The target is the flagellar protein FliJ from Planctomycetota: MATFRFRLDSVLKLREQERDNRRLELLQAISAEEILLERAKLLDMQQMQLQENLRAATCGGVLDVDQVLGYRRYELILAAQREELNRQLEAVREEIEKRRAALLEANRALRVLELLRDKQRERFLKGTMKKELKQIDELASRQSSVEGDAWAEC

The starting design is a 65-residue minibinder: SEIERLARQIVAVKAKIRKVKRQIINAASDDEFKRKRQELADLQDLLVKLKFAKLFYESLAAESQ

Here is the predicted structure of the unmutated complex.
Amino acid sequence: MATFRFRLDSVLKLREQERDNRRLELLQAISAEEILLERAKLLDMQQMQLQENLRAATCGGVLDVDQVLGYRRYELILAAQREELNRQLEAVREEIEKRRAALLEANRALRVLELLRDKQRERFLKGTMKKELKQIDELASRQSSVEGDAWAEC
Amino acid sequence: SEIERLARQIVAVKAKIRKVKRQIINAASDDEFKRKRQELADLQDLLVKLKFAKLFYESLAAESQ
């Protein structure tokens, strides 16, 4: 029995590797976003603690001007760090979308070859079955002819 | 101890983060992609909270010496 063999199998395997490479690239960008999001949450906690310190320092009876000015200076530093982090997050998110688009394209390219292989395999299997049925019919016709000759007239 | 319990929870959350990242790269639809990215963000928020809690208990242990 002949077995199906896809003539573009080496090209299909190349497309699988290209898809896998795009997966790794996307994973790398998502992991970079994770690092930036962790830093952003830590900055948020620092900003929240600073606002509480400012509230406590300004709601009390005696105002320590040097302490409040120190908190305001720190507030400006954290705000600048947050703006830079936001720019980095935006850039990484744009990269994630680009790499997702590249992965989807690599998936489409691979899917085209998979569908072609599946259609060729189906045609091969149908053709093999048709040949076998034709051989069975030929054998039955030869058997019927032999049986007819064997009948003796009485 | 609380430190050991939190360390185990951190390991478990990190493992789930790795699983969700694989689900993101294998997402079939834009809706699934967005849902799984939100799930990742939620898990990362939980991870930061667990790390902060662990540091708190570690500082308490250092002060008791």

The site is a helical surface of FliJ where charged residues (Arg23, Glu33, Glu34, Glu38, Lys41, Arg100) mingle with hydrophobic ones (Leu26, Leu27, Ile30, Met45, Ile96). The binder lays two helices against it. All the structures and binding outcomes here are computed, and none has been checked by experiment.

Each variant carries edits to the best binder so far, called the parent, and is compared with it.

Does Asn26His favor binding or disfavor it?

Prediction: It strongly disfavors it. The binder's Asn26, on the first helix, hydrogen-bonds to the target's Arg23. With histidine there, the complex has no reliable modelled arrangement, so there are no new contacts to explain the drop. The starting design remains the parent.

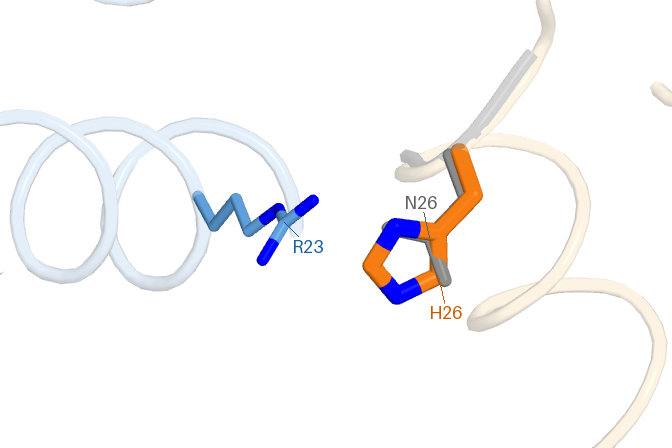
Asn26His laid onto the parent's pose near the target's Arg23, with the old side chain in gray, the new one in orange and the target in blue. Dashes in these pictures mark polar contacts in a single prediction; the text follows the consensus of the predictions, so the two can differ.

Does Phe56Lys weaken or strengthen the binder's grip?

Prediction: It strengthens it. Neither side chain at this second-helix position keeps up a contact with the target, so the interface offers no direct explanation. A charged residue may simply suit this part of the binder better than a hydrophobic ring. The variant becomes the parent.

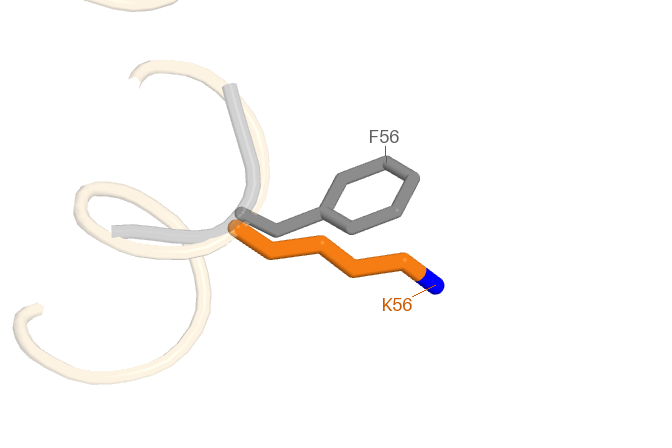
Phe56Lys, with no target residue near enough to draw.

Does Ala28Asp make this a weaker binder?

Prediction: No, binding is about the same. Position 28 lies in the loop between the binder's helices, where neither alanine nor aspartate engages the target consistently. The parent keeps its alanine.

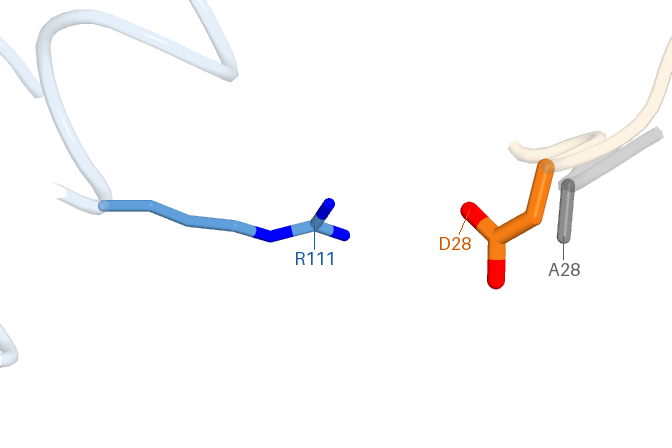
Ala28Asp, shown with the target's Arg111.

Does Asp45Glu strengthen or weaken the complex?

Prediction: It does neither. Asp45, on the binder's second helix, rests against the target's Lys41 and forms a salt bridge with it. The longer glutamate gives up the packing but keeps the bridge, which suggests that either acid can serve. Asp45 stays.

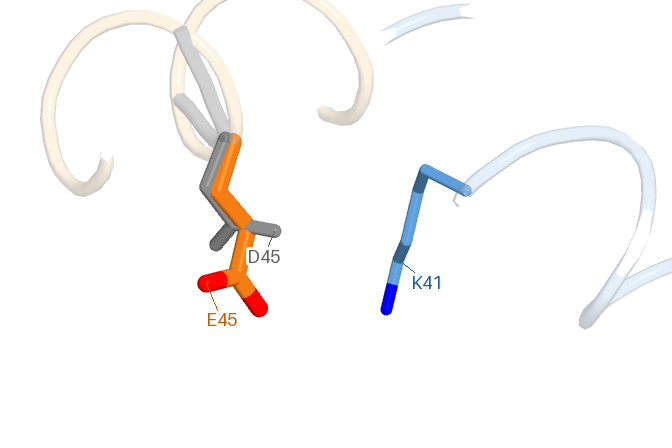
Asp45Glu beside the target's Lys41.

Is binding helped or hindered by Phe33Leu + Gln44Lys?

Prediction: It is badly hindered. On the parent's second helix, Phe33 lies against the target's Arg100 and Gln44 against its Glu34. The variant finds no convincing placement on the target. Losing the flat ring could be responsible, but the two edits cannot be separated here, and both are dropped.

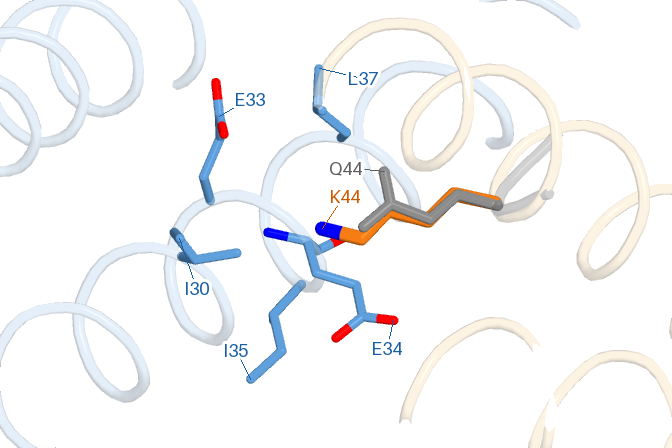
Gln44Lys laid onto the parent's pose, near the target's Glu33, Glu34 and Leu37.

Does Phe33Arg loosen or tighten the binder's hold?

Prediction: It loosens it greatly. Again the binder's position on the target becomes uncertain, this time from one edit. An aromatic face is a good partner for an arginine such as the target's Arg100, whereas a second arginine brings a like charge. That mismatch plausibly contributes, and the parent keeps Phe33.

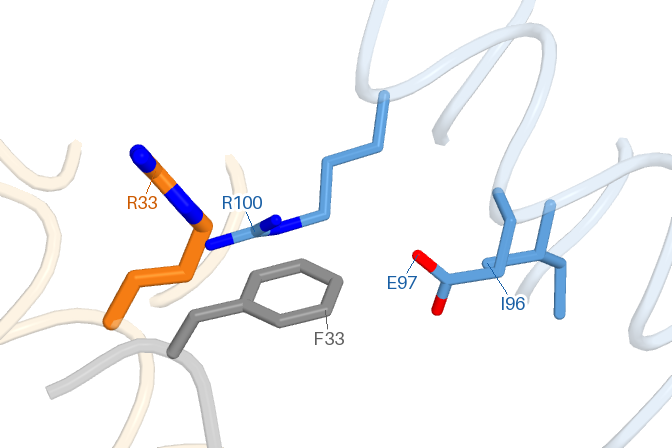
Phe33Arg with the target's Ile96, Glu97 and Arg100.

Is the binder any weaker with Val13Ala?

Prediction: No, it is essentially unchanged. The binder's Val13 sits on the first helix without a lasting target contact, and the smaller alanine has none either. The edit is not carried forward.

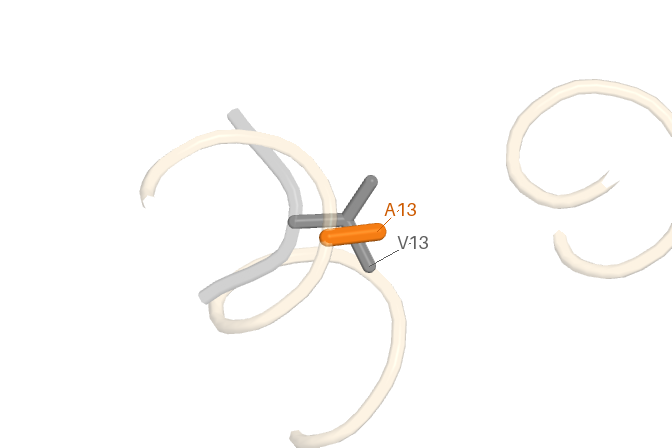
Val13Ala, with no target residue close enough to show.

Does Phe33Tyr make for a stronger or a weaker complex?

Prediction: A stronger one. Tyrosine keeps the ring against the target's Arg100 and adds a hydroxyl, which may suit these polar surroundings. The binder's Arg37 also no longer sits close to the target's Arg93, possibly easing repulsion between them. Tyr33 joins the parent.

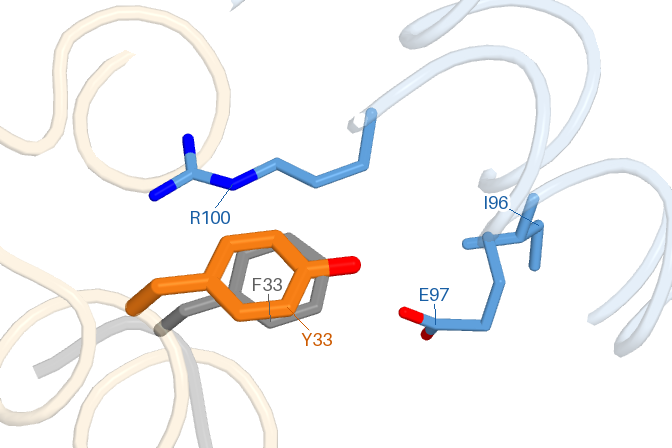
Phe33Tyr among the target's Ile96, Glu97 and Arg100.

Does Ile25Val + Gln44Met favor binding or work against it?

Prediction: It favors it. On the binder's first helix, Val25 covers the target's Arg23, Leu26 and Leu27, just as isoleucine does. The larger difference is at position 44: glutamine only grazes the target's Glu34 in this parent, while methionine settles against Glu34, Leu37 and Glu38. That broader packing is a plausible source of the gain, though neither edit is tested alone. Both are kept.

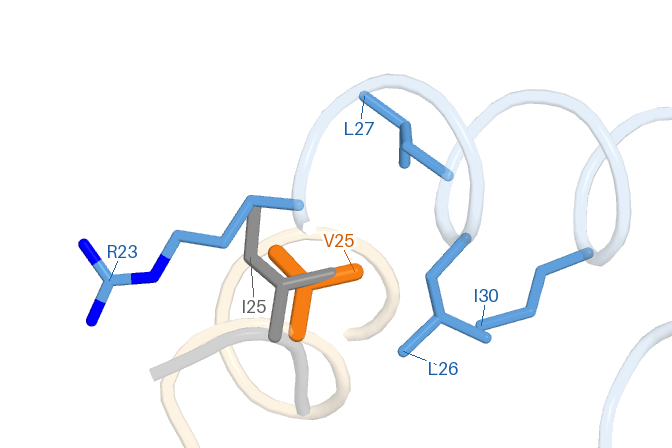
Ile25Val with the target's Arg23, Leu26, Leu27 and Ile30.

What does Tyr33Met do to the binder's grip?

Prediction: It weakens it sharply. In the current parent, Tyr33 both leans on the target's Arg100 and hydrogen-bonds to its Glu97. Methionine still reaches Arg100 but has neither ring nor hydroxyl, and a new salt bridge from the binder's Arg37 to Glu97 does not compensate. Taken with the leucine and arginine variants, this points to a need for an aromatic side chain. Tyr33 stays.

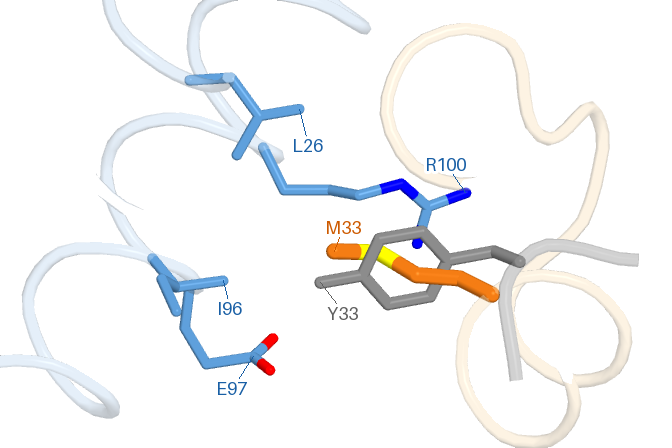
Tyr33Met near the target's Ile96, Glu97 and Arg100.

Does Ile24Thr + Tyr33Phe + Arg37Lys make this a weaker binder?

Prediction: Yes, weaker. Thr24, on the first helix, still touches the target's Ile30. Phe33 meets the target's Ile96 and Arg100 but cannot hydrogen-bond to Glu97. Lys37 preserves the salt bridge to the target's Glu33 while losing arginine's packing on Ile96.

Elsewhere, the backbone of the binder's Ser29 gains a hydrogen bond to Arg100, and its Met44 leaves the target's Leu37. Undoing the earlier tyrosine gain probably contributes, but the other edits may too. None is kept.

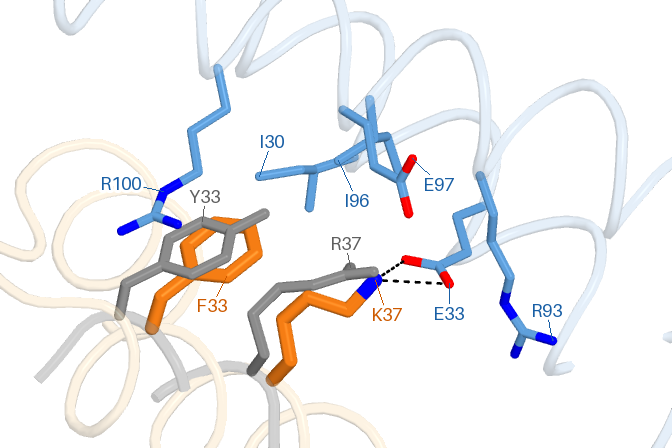
Arg37Lys and Tyr33Phe with the target's Glu33, Arg93, Ile96, Glu97 and Arg100.

Does Asn26His + Met44Asn + Val48Phe strengthen or weaken the complex?

Prediction: It strengthens it. His26 retains the hydrogen bond to the target's Arg23 and now packs against it too. Asn44 exchanges methionine's broad coverage for a hydrogen bond and close contact with the target's Glu34. Phe48, on the second helix, meets the same target residues as valine (Glu38, Lys41, Leu42 and Met45), and its larger ring may fill that surface better.

The binder's Leu40 also gains contact with Glu34, while its Lys21 and Ile24 leave the target's Ile30 and its Arg37 leaves Ile96. No single edit can take the credit, and all three enter the parent. Asn26His fares very poorly alone in the starting design, so its effect seems either to depend on context or to be outweighed here.

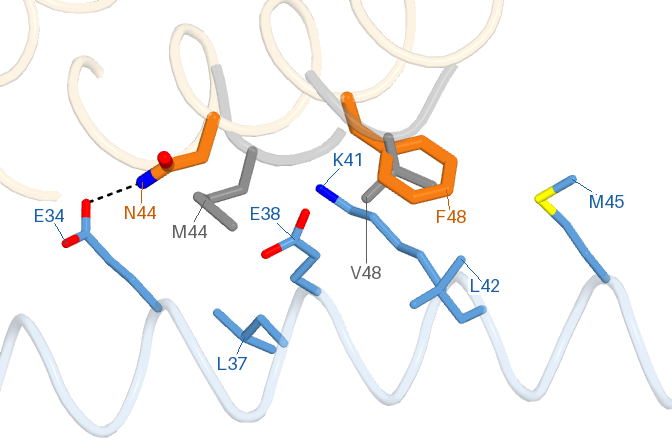
Val48Phe and Met44Asn along the target's Glu34, Glu38, Lys41, Leu42 and Met45.

Does Leu40Met + Phe48Tyr favor binding or disfavor it?

Prediction: It disfavors it. Met40, on the second helix, adds the target's Ile30 to leucine's contact with Glu34. Tyr48, however, touches only Lys41, giving up the target's Glu38, Leu42 and Met45. The binder's Ile24 and Arg37 regain some packing, while its Lys21 loses packing on Glu34. A hydroxyl may be awkward on the partly hydrophobic patch under position 48, although Met40 could share the blame. The parent stands.

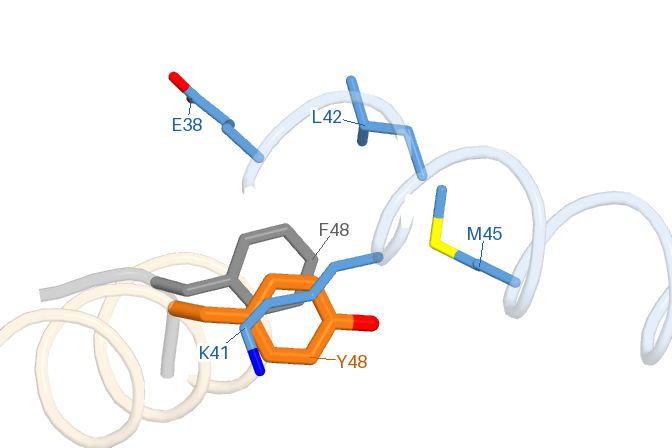
Phe48Tyr with the target's Glu38, Lys41, Leu42 and Met45.

Does Asp30Glu weaken or strengthen the grip?

Prediction: Neither, the grip is essentially unchanged. Asp30, at the start of the binder's second helix, forms a salt bridge with the target's Arg100. Glutamate makes the same bridge despite its extra length, and the parent keeps Asp30.

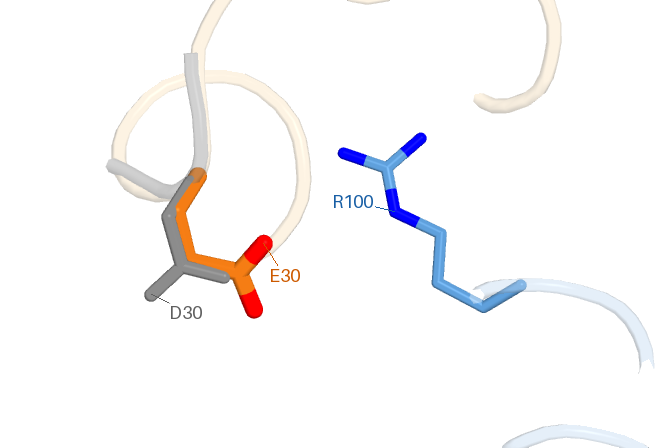
Asp30Glu beside the target's Arg100.

Is the binder weaker with Val25Ala + Asn44Gln + Phe48Val?

Prediction: Yes, much weaker. Ala25 keeps valine's backbone hydrogen bond to the target's Arg23 but no longer reaches Leu26. Gln44 interacts with the target's Glu34 much as asparagine does. Val48 holds on to the target's Glu38 and Lys41 but loses Leu42 and Met45.

The binder's Leu40 also leaves Glu34, and gains at its Lys21, Tyr33 and Arg37 do not make up the difference. Shrinking two hydrophobic side chains at once is the likeliest cause, though their shares are unknown. All three edits are discarded.

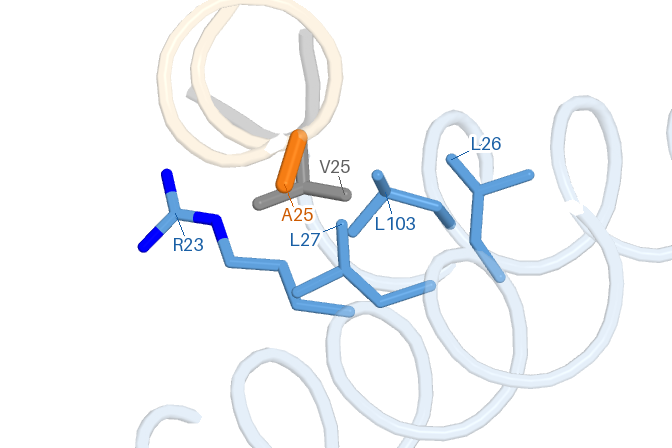
Val25Ala with the target's Arg23, Leu26, Leu27 and Leu103.

Does Phe52Leu strengthen or weaken the complex?

Prediction: It does neither. Farther along the binder's second helix, Phe52 rests on the target's Met45, and leucine does the same. Hydrophobic contact seems to be enough here, with or without a ring. Phe52 remains.

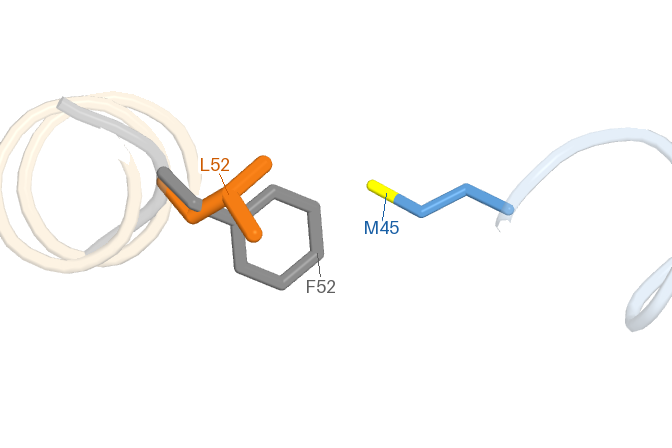
Phe52Leu against the target's Met45.

Is binding helped or hindered by Asp30Trp?

Prediction: It is severely hindered. The salt bridge to the target's Arg100 disappears, and the binder takes up a different pose, with Trp30 against the target's Asp118 and Glu122. That relocation suggests the bulky indole is hard to accommodate in the original arrangement. The edit is dropped.

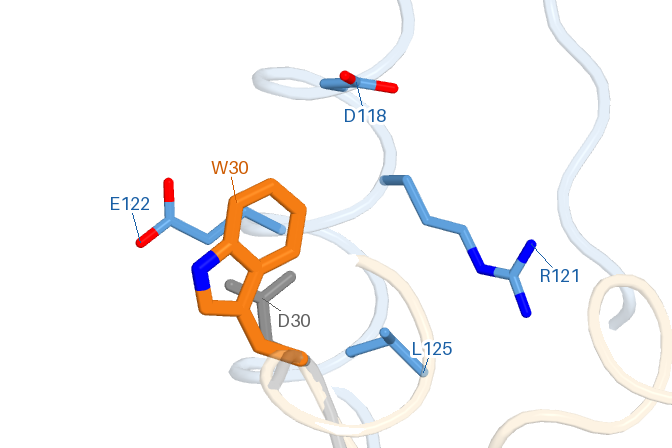
Asp30Trp with the old binder laid onto the new pose, near the target's Asp118, Arg121, Glu122 and Leu125.

Does Arg37Leu + Asp45Glu + Phe48Leu loosen or tighten the binder's hold?

Prediction: It loosens it greatly. Leu37 cannot form arginine's salt bridge with the target's Glu33 and merely brushes its Leu27. Glu45 has no lasting contact in place of the bridge to the target's Lys41, and Leu48 retains only Glu38 from the patch that phenylalanine covers.

The whole binder shifts: its Lys21 loses the salt bridge to Glu34, and its Tyr33 now meets the target's Arg23. Since Asp45Glu alone is neutral in an earlier parent, suspicion falls mainly on the other two edits. The parent is unchanged.

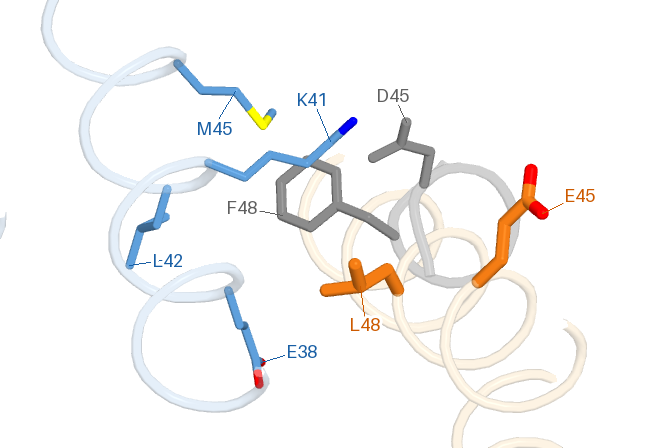
Phe48Leu and Asp45Glu with the target's Glu38, Lys41, Leu42 and Met45.

Does Asp30Ala + Phe52Leu make this a weaker binder?

Prediction: No, binding is about the same. Ala30 loses the salt bridge and has only a glancing contact with the target's Arg100. Leu52 again rests on the target's Met45, and the binder's Arg37 picks up packing on Ile96. As Phe52Leu is neutral alone, the bridge at position 30 looks dispensable, so tryptophan's trouble is more likely its bulk than the missing charge. Neither edit is kept.

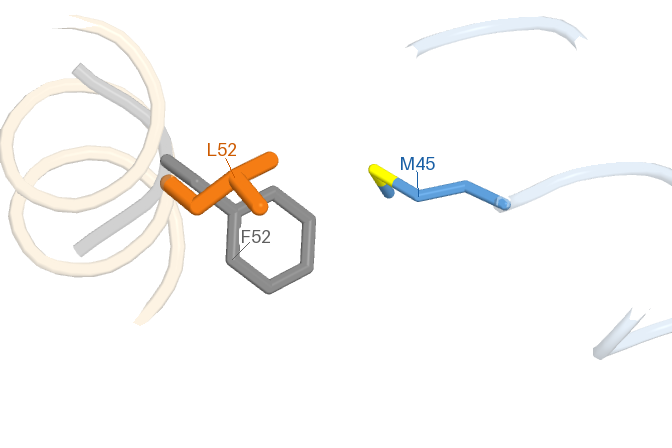
Phe52Leu next to the target's Met45.

The best design overall is the parent that emerges from Asn26His + Met44Asn + Val48Phe. Relative to the start it carries Ile25Val + Asn26His + Phe33Tyr + Gln44Asn + Val48Phe + Phe56Lys, and it is predicted to bind far better, through a confidently modelled interface.

Its sequence is: SEIERLARQIVAVKAKIRKVKRQIVHAASDDEYKRKRQELADLNDLLFKLKFAKLKYESLAAESQ

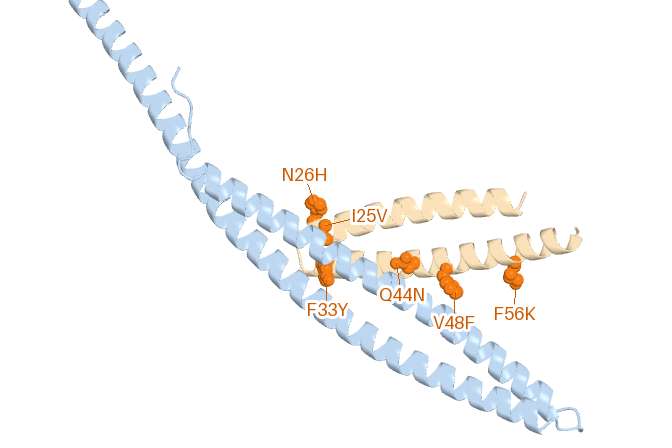
The final complex, with the target in pale blue, the binder in pale orange and the side chains that differ from the start as orange spheres.

So what does FliJ want from a binder? The clearest preference in the predictions is an aromatic ring at binder position 33, against the target's Arg100, with tyrosine ahead of phenylalanine. They also favor phenylalanine at 48, spanning the target's Glu38, Lys41, Leu42 and Met45, and a branched hydrophobic residue at 25, over its Arg23, Leu26 and Leu27, though the evidence for both comes from combined edits.

Around that packing, the favored design matches the target's charges: binder Lys21 to Glu34, Arg37 to Glu33, Asp45 to Lys41 and Lys51 to Glu38. Its His26 and Asn44 hydrogen-bond to the target's Arg23 and Glu34, with histidine faring well only alongside other edits. Lysine is preferred to phenylalanine at 56, away from the interface. There is latitude at binder position 30 (aspartate, glutamate or alanine), at 45 (either acid) and at 52 (phenylalanine or leucine).

The predictions argue against a non-aromatic residue at 33 and tryptophan at 30. More tentatively, they also disfavor shrinking 25 to alanine, removing the positive charge at 37, and replacing Phe48 with tyrosine or a smaller side chain.